Antibody variants against the mitomycin resistance protein McrB

The binder covers a mostly helical surface of McrB, a bacterial mitomycin resistance protein. Acidic, polar and hydrophobic side chains lie close together there, and a short loop carrying an arginine follows one of the helices. All structures and binding outcomes described here are computed predictions, not measurements.

The target sequence is: MNPDKVQRSKLNTLTDLPNVGKAVAEDLGLLGITQPQDLAGQDAYEMYDRLCSLTATRHDPCMIDIFLSLVDFMQGNEPKPWWHFTEQRKAVLADKHSGFK

The starting antibody Fv is: VH: QVQLVQSGAEVKKPGASVKVSCKASGYTFTGYLMHWVRQAPGQGLEWMGYIKPISGKTSYHQNFKDRVTMTRDTSISTAYMELSRLRSDDTAVYYCARFDPADGQAAGFDIWGQGTTVTVSS VL: DIVMSQSPSSLSASVGDRVTITCKSSQSLQGFYTGKNALAWYQQKPGKSPKLLIYWASNRASGVPDRFSGSGSGTDFTLTISSLQPEDFATYYCQQNWNGITFGQGTKLEIK

The two are predicted to dock like this:
Amino acid sequence: MNPDKVQRSKLNTLTDLPNVGKAVAEDLGLLGITQPQDLAGQDAYEMYDRLCSLTATRHDPCMIDIFLSLVDFMQGNEPKPWWHFTEQRKAVLADKHSGFK
Amino acid sequence: QVQLVQSGAEVKKPGASVKVSCKASGYTFTGYLMHWVRQAPGQGLEWMGYIKPISGKTSYHQNFKDRVTMTRDTSISTAYMELSRLRSDDTAVYYCARFDPADGQAAGFDIWGQGTTVTVSS
Amino acid sequence: DIVMSQSPSSLSASVGDRVTITCKSSQSLQGFYTGKNALAWYQQKPGKSPKLLIYWASNRASGVPDRFSGSGSGTDFTLTISSLQPEDFATYYCQQNWNGITFGQGTKLEIK
Repeated sequence: MNPDKVQRSKLNTLTDLPNVGKAVAEDLGLLGITQPQDLAGQDAYEMYDRLCSLTATRHDPCMIDIFLSLVDFMQGNEPKPWWHFTEQRKAVLADKHSGFK
Repeated sequence: QVQLVQSGAEVKKPGASVKVSCKASGYTFTGYLMHWVRQAPGQGLEWMGYIKPISGKTSYHQNFKDRVTMTRDTSISTAYMELSRLRSDDTAVYYCARFDPADGQAAGFDIWGQGTTVTVSS
Repeated sequence: DIVMSQSPSSLSASVGDRVTITCKSSQSLQGFYTGKNALAWYQQKPGKSPKLLIYWASNRASGVPDRFSGSGSGTDFTLTISSLQPEDFATYYCQQNWNGITFGQGTKLEIK
């Protein structure tokens, strides 16, 4: 759903979440996330690595940004477009690679 | 309890097509990817591709993408793999297999069908 | 495709022996964020479907005896059977799922 249209009082299905359409909802289902409450305590980077492993596919990194937006929203913050998280994700990647492993 | 049951053995001529079925039971069919893997006599395992049962979207290995079609019928929890323009080197056992993410977040084929032998001979 | 090379292609061993099978990938299988390796091991007996033994390189699948263990990271992985039992004579495959799915060529373990 477009983040501007998300209403916290009307979270019934995954597609009611910010940045989640049918394709993302399907991928969340593969991760065992079938309702919005299942996102509680999840880690966006762990979700991405699991999704890539499950599908045997290197997904577009923007999928991490979508997962970050979902975790952030479920923490009580305002719904945001996924691209607001791109800089944060790139900084995490730079740290992982500079730390060598 | 959880199982994948495949259709019976097939004998085909070169140039024909074969369609193998795989019926799932004991789990939520739409919650897992369904993969197809084949094994020629005396040979190793060869991955063919998968289908996402909820949407019907597929991902095929390069070697099969021009000849394979994977479909499903969610109302009967059944996946299908059709291989066209058969050649003698398509003689193999064909397996459907579920890739299990959910129990302990396993990343492996935890449930396999019994296999379907397809023999292609003139 | 990511190439998976197993060694040895075959070996003979006796009940009670310790056996080691290696698997080498053409590129790292390590997840960028979690460090988990997208590597699994399978056992296959003649006329039967493969059986999952190990996932994430070192995690034993449900119902698999503890004499089976997996180790390794990056490109180099090992399956170890600490004390062979009669039911362990089979062909063993490694498999990557980092990008696409590729199996090793198999290692046939025979009774001496």

Binder residues are tagged HC for the heavy chain or LC for the light chain, and untagged residues belong to McrB. Numbering runs sequentially along each chain. Each mutant is made from, and compared with, the parent sequence, meaning the best design up to that point.

What happens when HC Y50Q is paired with LC Y33K? The mutant comes out behind in the prediction. In CDR-H2, HC Gln50 keeps the hydrogen bond to the Thr55 backbone but loses the tyrosine's packing. In CDR-L1, LC Tyr33 lies against Tyr45, Tyr48, Ile64 and Leu93. Lysine stays on Tyr45, reaches Glu46 and forms a salt bridge with Asp43, but gives up the rest of that patch and a backbone hydrogen bond to Lys96. Losing either aromatic ring could explain the decline.

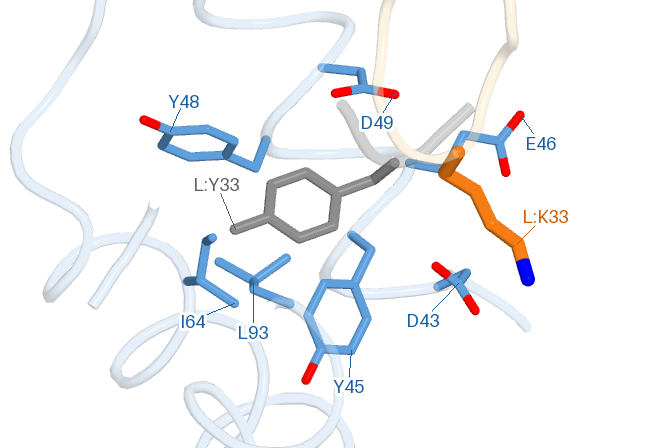
LC Y33K, with the old side chain in gray, the new one in orange, and target residues including Asp43, Tyr45, Ile64 and Leu93 in blue. In every panel, a dashed line is a polar contact in that particular model; the text counts only contacts that most of the models share.

How does HC G31A fare alongside LC Y33S? This pair also falls behind the parent sequence. HC residue 31, in CDR-H1, only grazes Leu30 as either glycine or alanine. LC Ser33 keeps Tyr45 and the backbone hydrogen bond to Asp49, but loses Tyr48, Ile64, Leu93 and Lys96. Serine is probably too small to cover this largely hydrophobic patch, although its effect is not isolated.

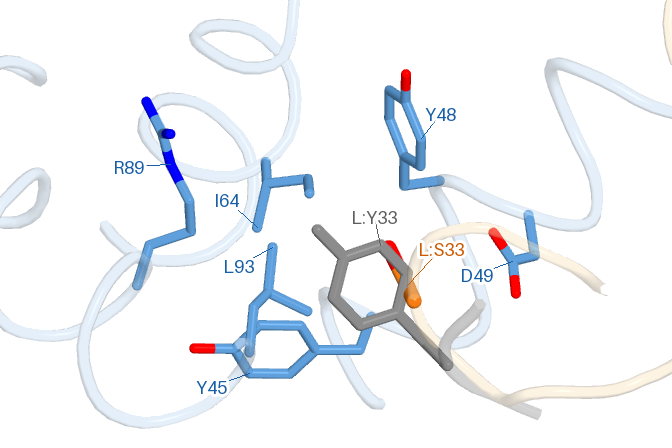
LC Y33S beside target Tyr45, Tyr48, Asp49, Ile64 and Leu93.

What does HC H35L do on its own? The prediction puts it behind. HC His35, in CDR-H1, just brushes Leu54, while leucine makes no lasting target contact. Elsewhere, packing on Glu26, Ser53 and Leu54 is lost, despite new contacts from HC Ala106 and LC Asn97. The histidine may help position the surrounding loops.

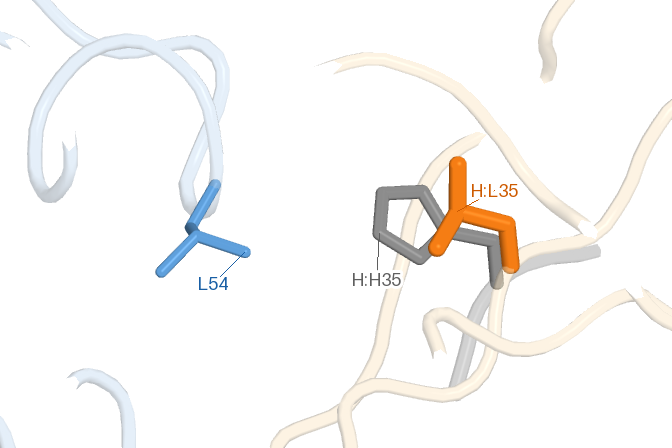
HC H35L near target Leu54.

What follows from HC L33H? The mutant comes out far behind in the prediction. HC Leu33, in CDR-H1, rests against Leu30 and Thr55, and with histidine there the antibody cannot be placed reliably on McrB. A polar, rigid ring is plausibly a poor match for a spot that accommodates an aliphatic side chain.

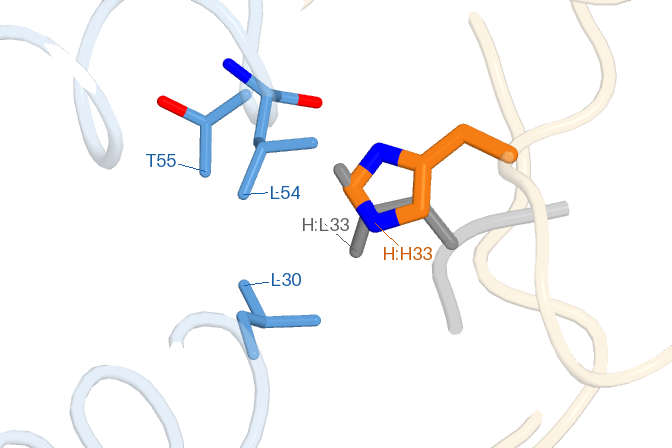
HC L33H with target Leu30, Leu54 and Thr55.

How do HC S55K and LC Q30D perform together? They finish behind the parent sequence. HC Ser55, in CDR-H2, hydrogen bonds to Glu26, and lysine loses that bond without forming a salt bridge, so an opposite charge nearby does not guarantee pairing. LC residue 30, in CDR-L1, has no stable target contact before or after, though an indirect effect remains possible.

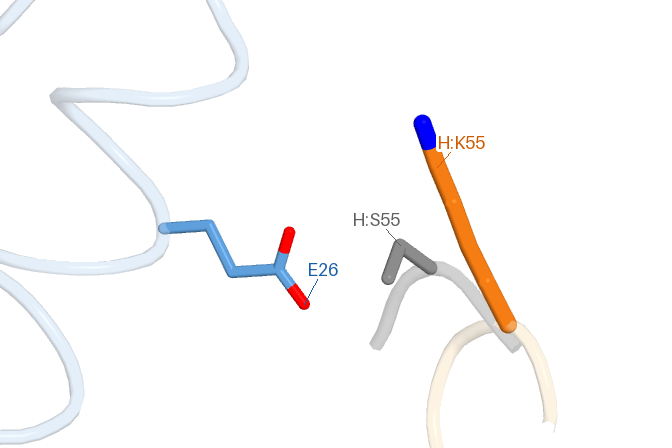
HC S55K next to target Glu26.

What is the effect of LC G100W? It comes out behind in the prediction. This CDR-L3 position keeps its main-chain hydrogen bond to the Ala56 backbone, and the large ring adds no packing. LC Asn99 gains a hydrogen bond to the Arg58 backbone, while LC Trp56 leaves Ser53. These contacts do not clearly explain the result.

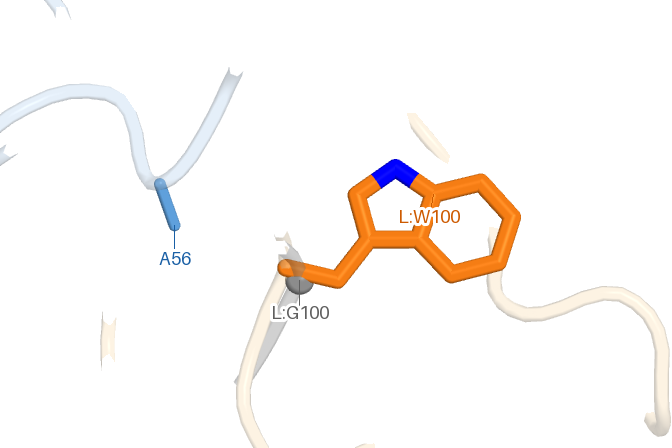
LC G100W beside target Ala56.

And LC I101W, one position along? Here the mutant lands far behind. LC Ile101 sits against Ala56 in the target's loop, and the tryptophan version yields no dependable model of the complex. The likely reason is that the space beside the loop cannot hold so bulky a ring.

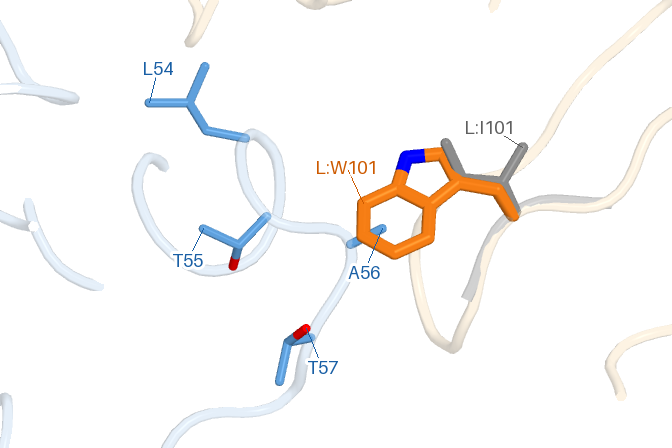
LC I101W laid onto the parent sequence's pose, with target Leu54, Thr55, Ala56 and Thr57.

Where does HC I54H with LC W56S stand? It comes out about level in the prediction, and the parent sequence is retained. In CDR-H2, histidine lies against Glu26 as isoleucine does, and HC Ser55 adds a backbone hydrogen bond to that glutamate. In CDR-L2, serine loses the tryptophan's contact with Ser53. Either both substitutions matter little or their effects cancel.

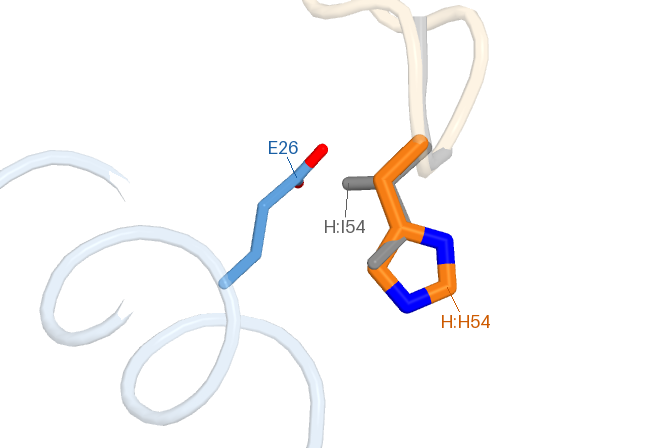
HC I54H against target Glu26.

What comes of combining HC L33F and HC K52P? The prediction leaves this mutant far behind, with no trustworthy bound arrangement. In the parent sequence, HC Leu33 contacts Leu30 and Thr55, and HC Lys52 forms a salt bridge with Asp27. Phenylalanine may crowd the leucine's site, while proline removes the charge and could distort CDR-H2. Their shares cannot be separated.

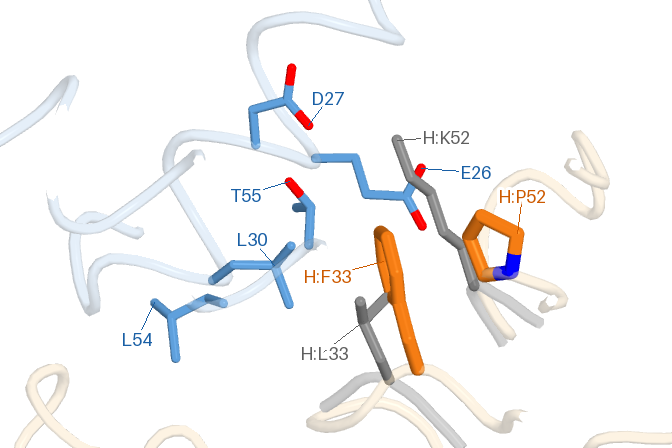
HC L33F and HC K52P with target Glu26, Asp27, Leu30, Leu54 and Thr55.

How does LC Q30W with LC N97M compare? It too comes out far behind, and its position on McrB is uncertain. LC Asn97, in CDR-L3, hydrogen bonds to the side chain and backbone of Ser53, which methionine is poorly equipped to do. LC Gln30 has no regular contact to lose, so the methionine is the likelier cause, though the tryptophan may contribute.

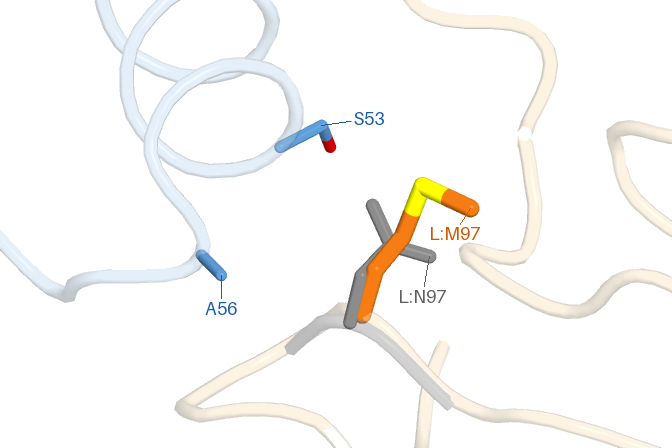
LC N97M near target Ser53 and Ala56.

What does LC F32E do? This mutant comes out far ahead in the prediction and replaces the starting design as the parent sequence. LC Phe32, in CDR-L1, only skims Asp49, Arg58, Lys96 and His97, whereas glutamate forms a salt bridge with Arg58. Elsewhere, HC Ser55 gains a backbone hydrogen bond to Glu26 and HC Pro101 loses its packing on Leu54. An acid probably suits these partly basic surroundings better than a loosely held hydrophobic ring.

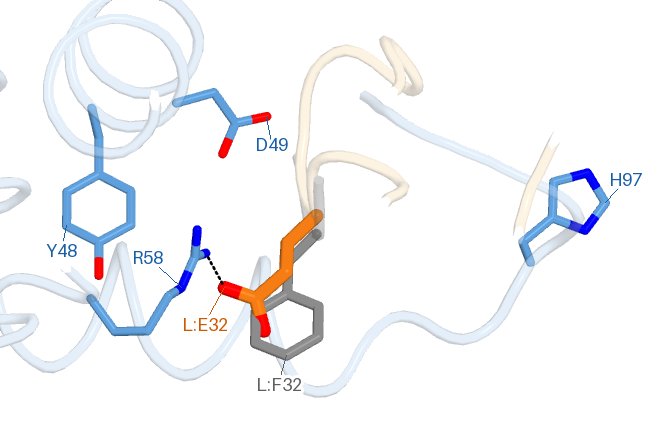
LC F32E among target Tyr48, Asp49, Arg58 and His97.

What about LC W98G together with LC I101Y? The pair falls far behind the new parent sequence, and no reliable complex emerges. Glycine removes the ring that LC Trp98 lays against Arg58, and may loosen the backbone that hydrogen bonds to it. Tyrosine puts an aromatic ring beside Ala56, as LC I101W does. Either change might be enough.

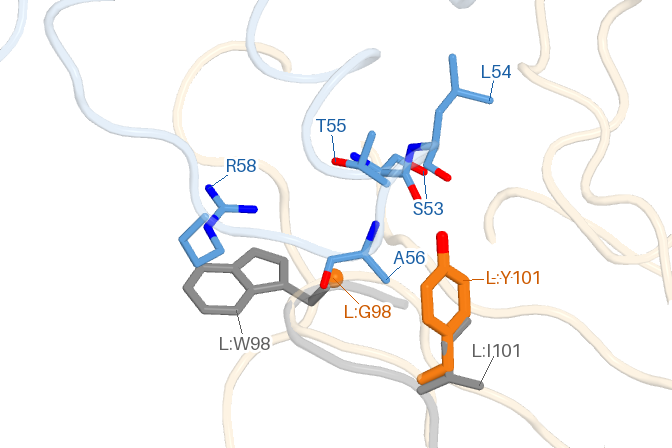
LC W98G and LC I101Y laid onto the parent sequence's pose, with target residues including Ala56 and Arg58.

How do LC G31S and LC N97S fare? Together they come out ahead in the prediction, and both are carried forward. LC Gly31, in CDR-L1, hardly reaches Asp49, but serine hydrogen bonds to it. LC Ser97 loses the asparagine's bond to the Ser53 backbone, yet still hydrogen bonds to that residue and now packs against it. Small hydroxyl side chains seem to fit this polar stretch of helix, though neither substitution can be credited alone.

Contacts also shift elsewhere: HC His35 bonds to the Leu54 backbone, HC Trp47 meets Ala56 and HC Phe99 meets Ser53. LC Tyr33 loses Tyr48 and Asp49, and LC Glu32 loses its salt bridge with Arg58, so that bridge is apparently not essential.

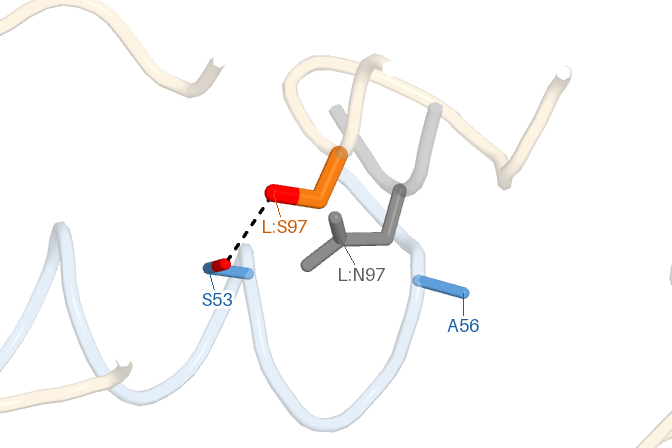
LC N97S beside target Ser53 and Ala56.

What results from HC F99A with HC P101G? The prediction places this mutant ahead, and it becomes the parent sequence. In CDR-H3, alanine gives up the phenylalanine's packing on Ser53 and Leu54, keeping only a faint touch on the latter. Glycine replaces the proline's glancing contacts with a backbone hydrogen bond to Arg50, and LC Trp56 settles against Ser53. Less bulk and more flexibility may let the loop fit the helix better, but the substitutions are only tested together.

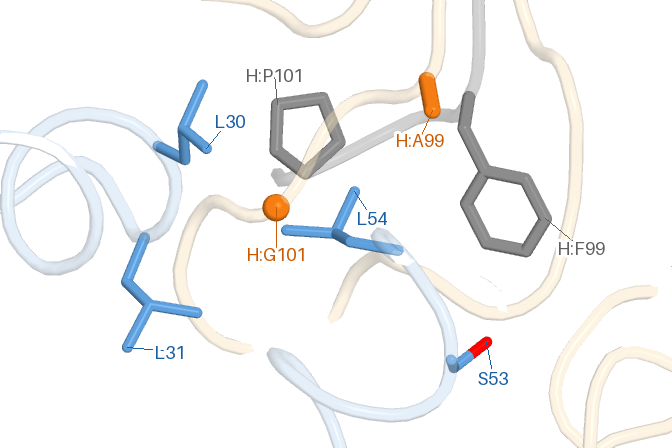
HC F99A and HC P101G with target Leu30, Leu31, Ser53 and Leu54.

How does HC L33D do with LC N99Y? It comes out far behind in the prediction, without a convincing placement on the target, and neither substitution is kept. HC Leu33 by now contacts Leu30, Leu54 and Thr55, where burying a charge is probably costly. LC Asn99, in CDR-L3, lies against Arg58, and the tyrosine's separate effect is unknown.

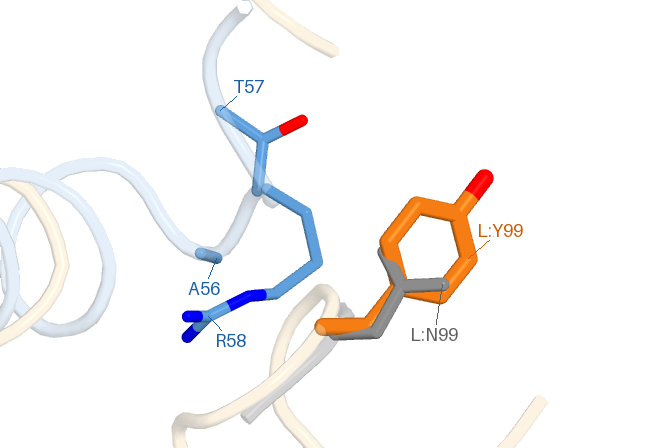
LC N99Y laid onto the parent sequence's pose, with target Ala56, Thr57 and Arg58.

Which design is best overall? It carries HC F99A, HC P101G, LC G31S, LC F32E and LC N97S. It comes out far ahead of the start in the prediction, and its interface is modelled with confidence.

Its sequence is: VH: QVQLVQSGAEVKKPGASVKVSCKASGYTFTGYLMHWVRQAPGQGLEWMGYIKPISGKTSYHQNFKDRVTMTRDTSISTAYMELSRLRSDDTAVYYCARADGADGQAAGFDIWGQGTTVTVSS VL: DIVMSQSPSSLSASVGDRVTITCKSSQSLQSEYTGKNALAWYQQKPGKSPKLLIYWASNRASGVPDRFSGSGSGTDFTLTISSLQPEDFATYYCQQSWNGITFGQGTKLEIK

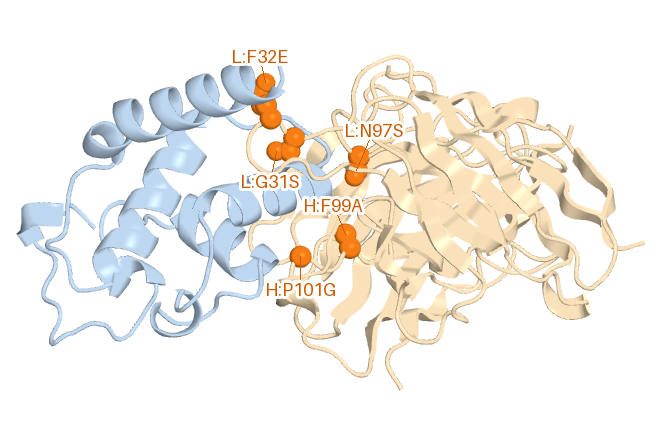
The whole final complex, with McrB in pale blue, the binder in pale orange, and side chains that differ from the start as orange spheres.

What does McrB want from a binder? The predictions favor medium-sized aliphatic side chains at HC Leu33, against Leu30, Leu54 and Thr55, and at LC Ile101, against Ala56. They also favor keeping HC His35 and LC Gly100, which hydrogen bond to the target's backbone, and placing glutamate rather than phenylalanine at LC position 32.

On the less direct evidence of paired substitutions, they favor aromatic rings at LC Tyr33 over Tyr45, Ile64 and Leu93, at HC Tyr50 on Thr55, and at LC Trp98 on Arg58. Small polar groups appear to suit the helices, with LC Ser31 on Asp49, LC Ser97 on Ser53 and HC Ser55 on Glu26, while HC Lys52 pairs with Asp27. Small residues are preferred jointly at HC positions 99 and 101.

The changes to avoid, by these predictions, are rings or charges at HC position 33, bulky aromatics at LC positions 100 and 101, and long side chains in place of the short hydrogen-bonding ones.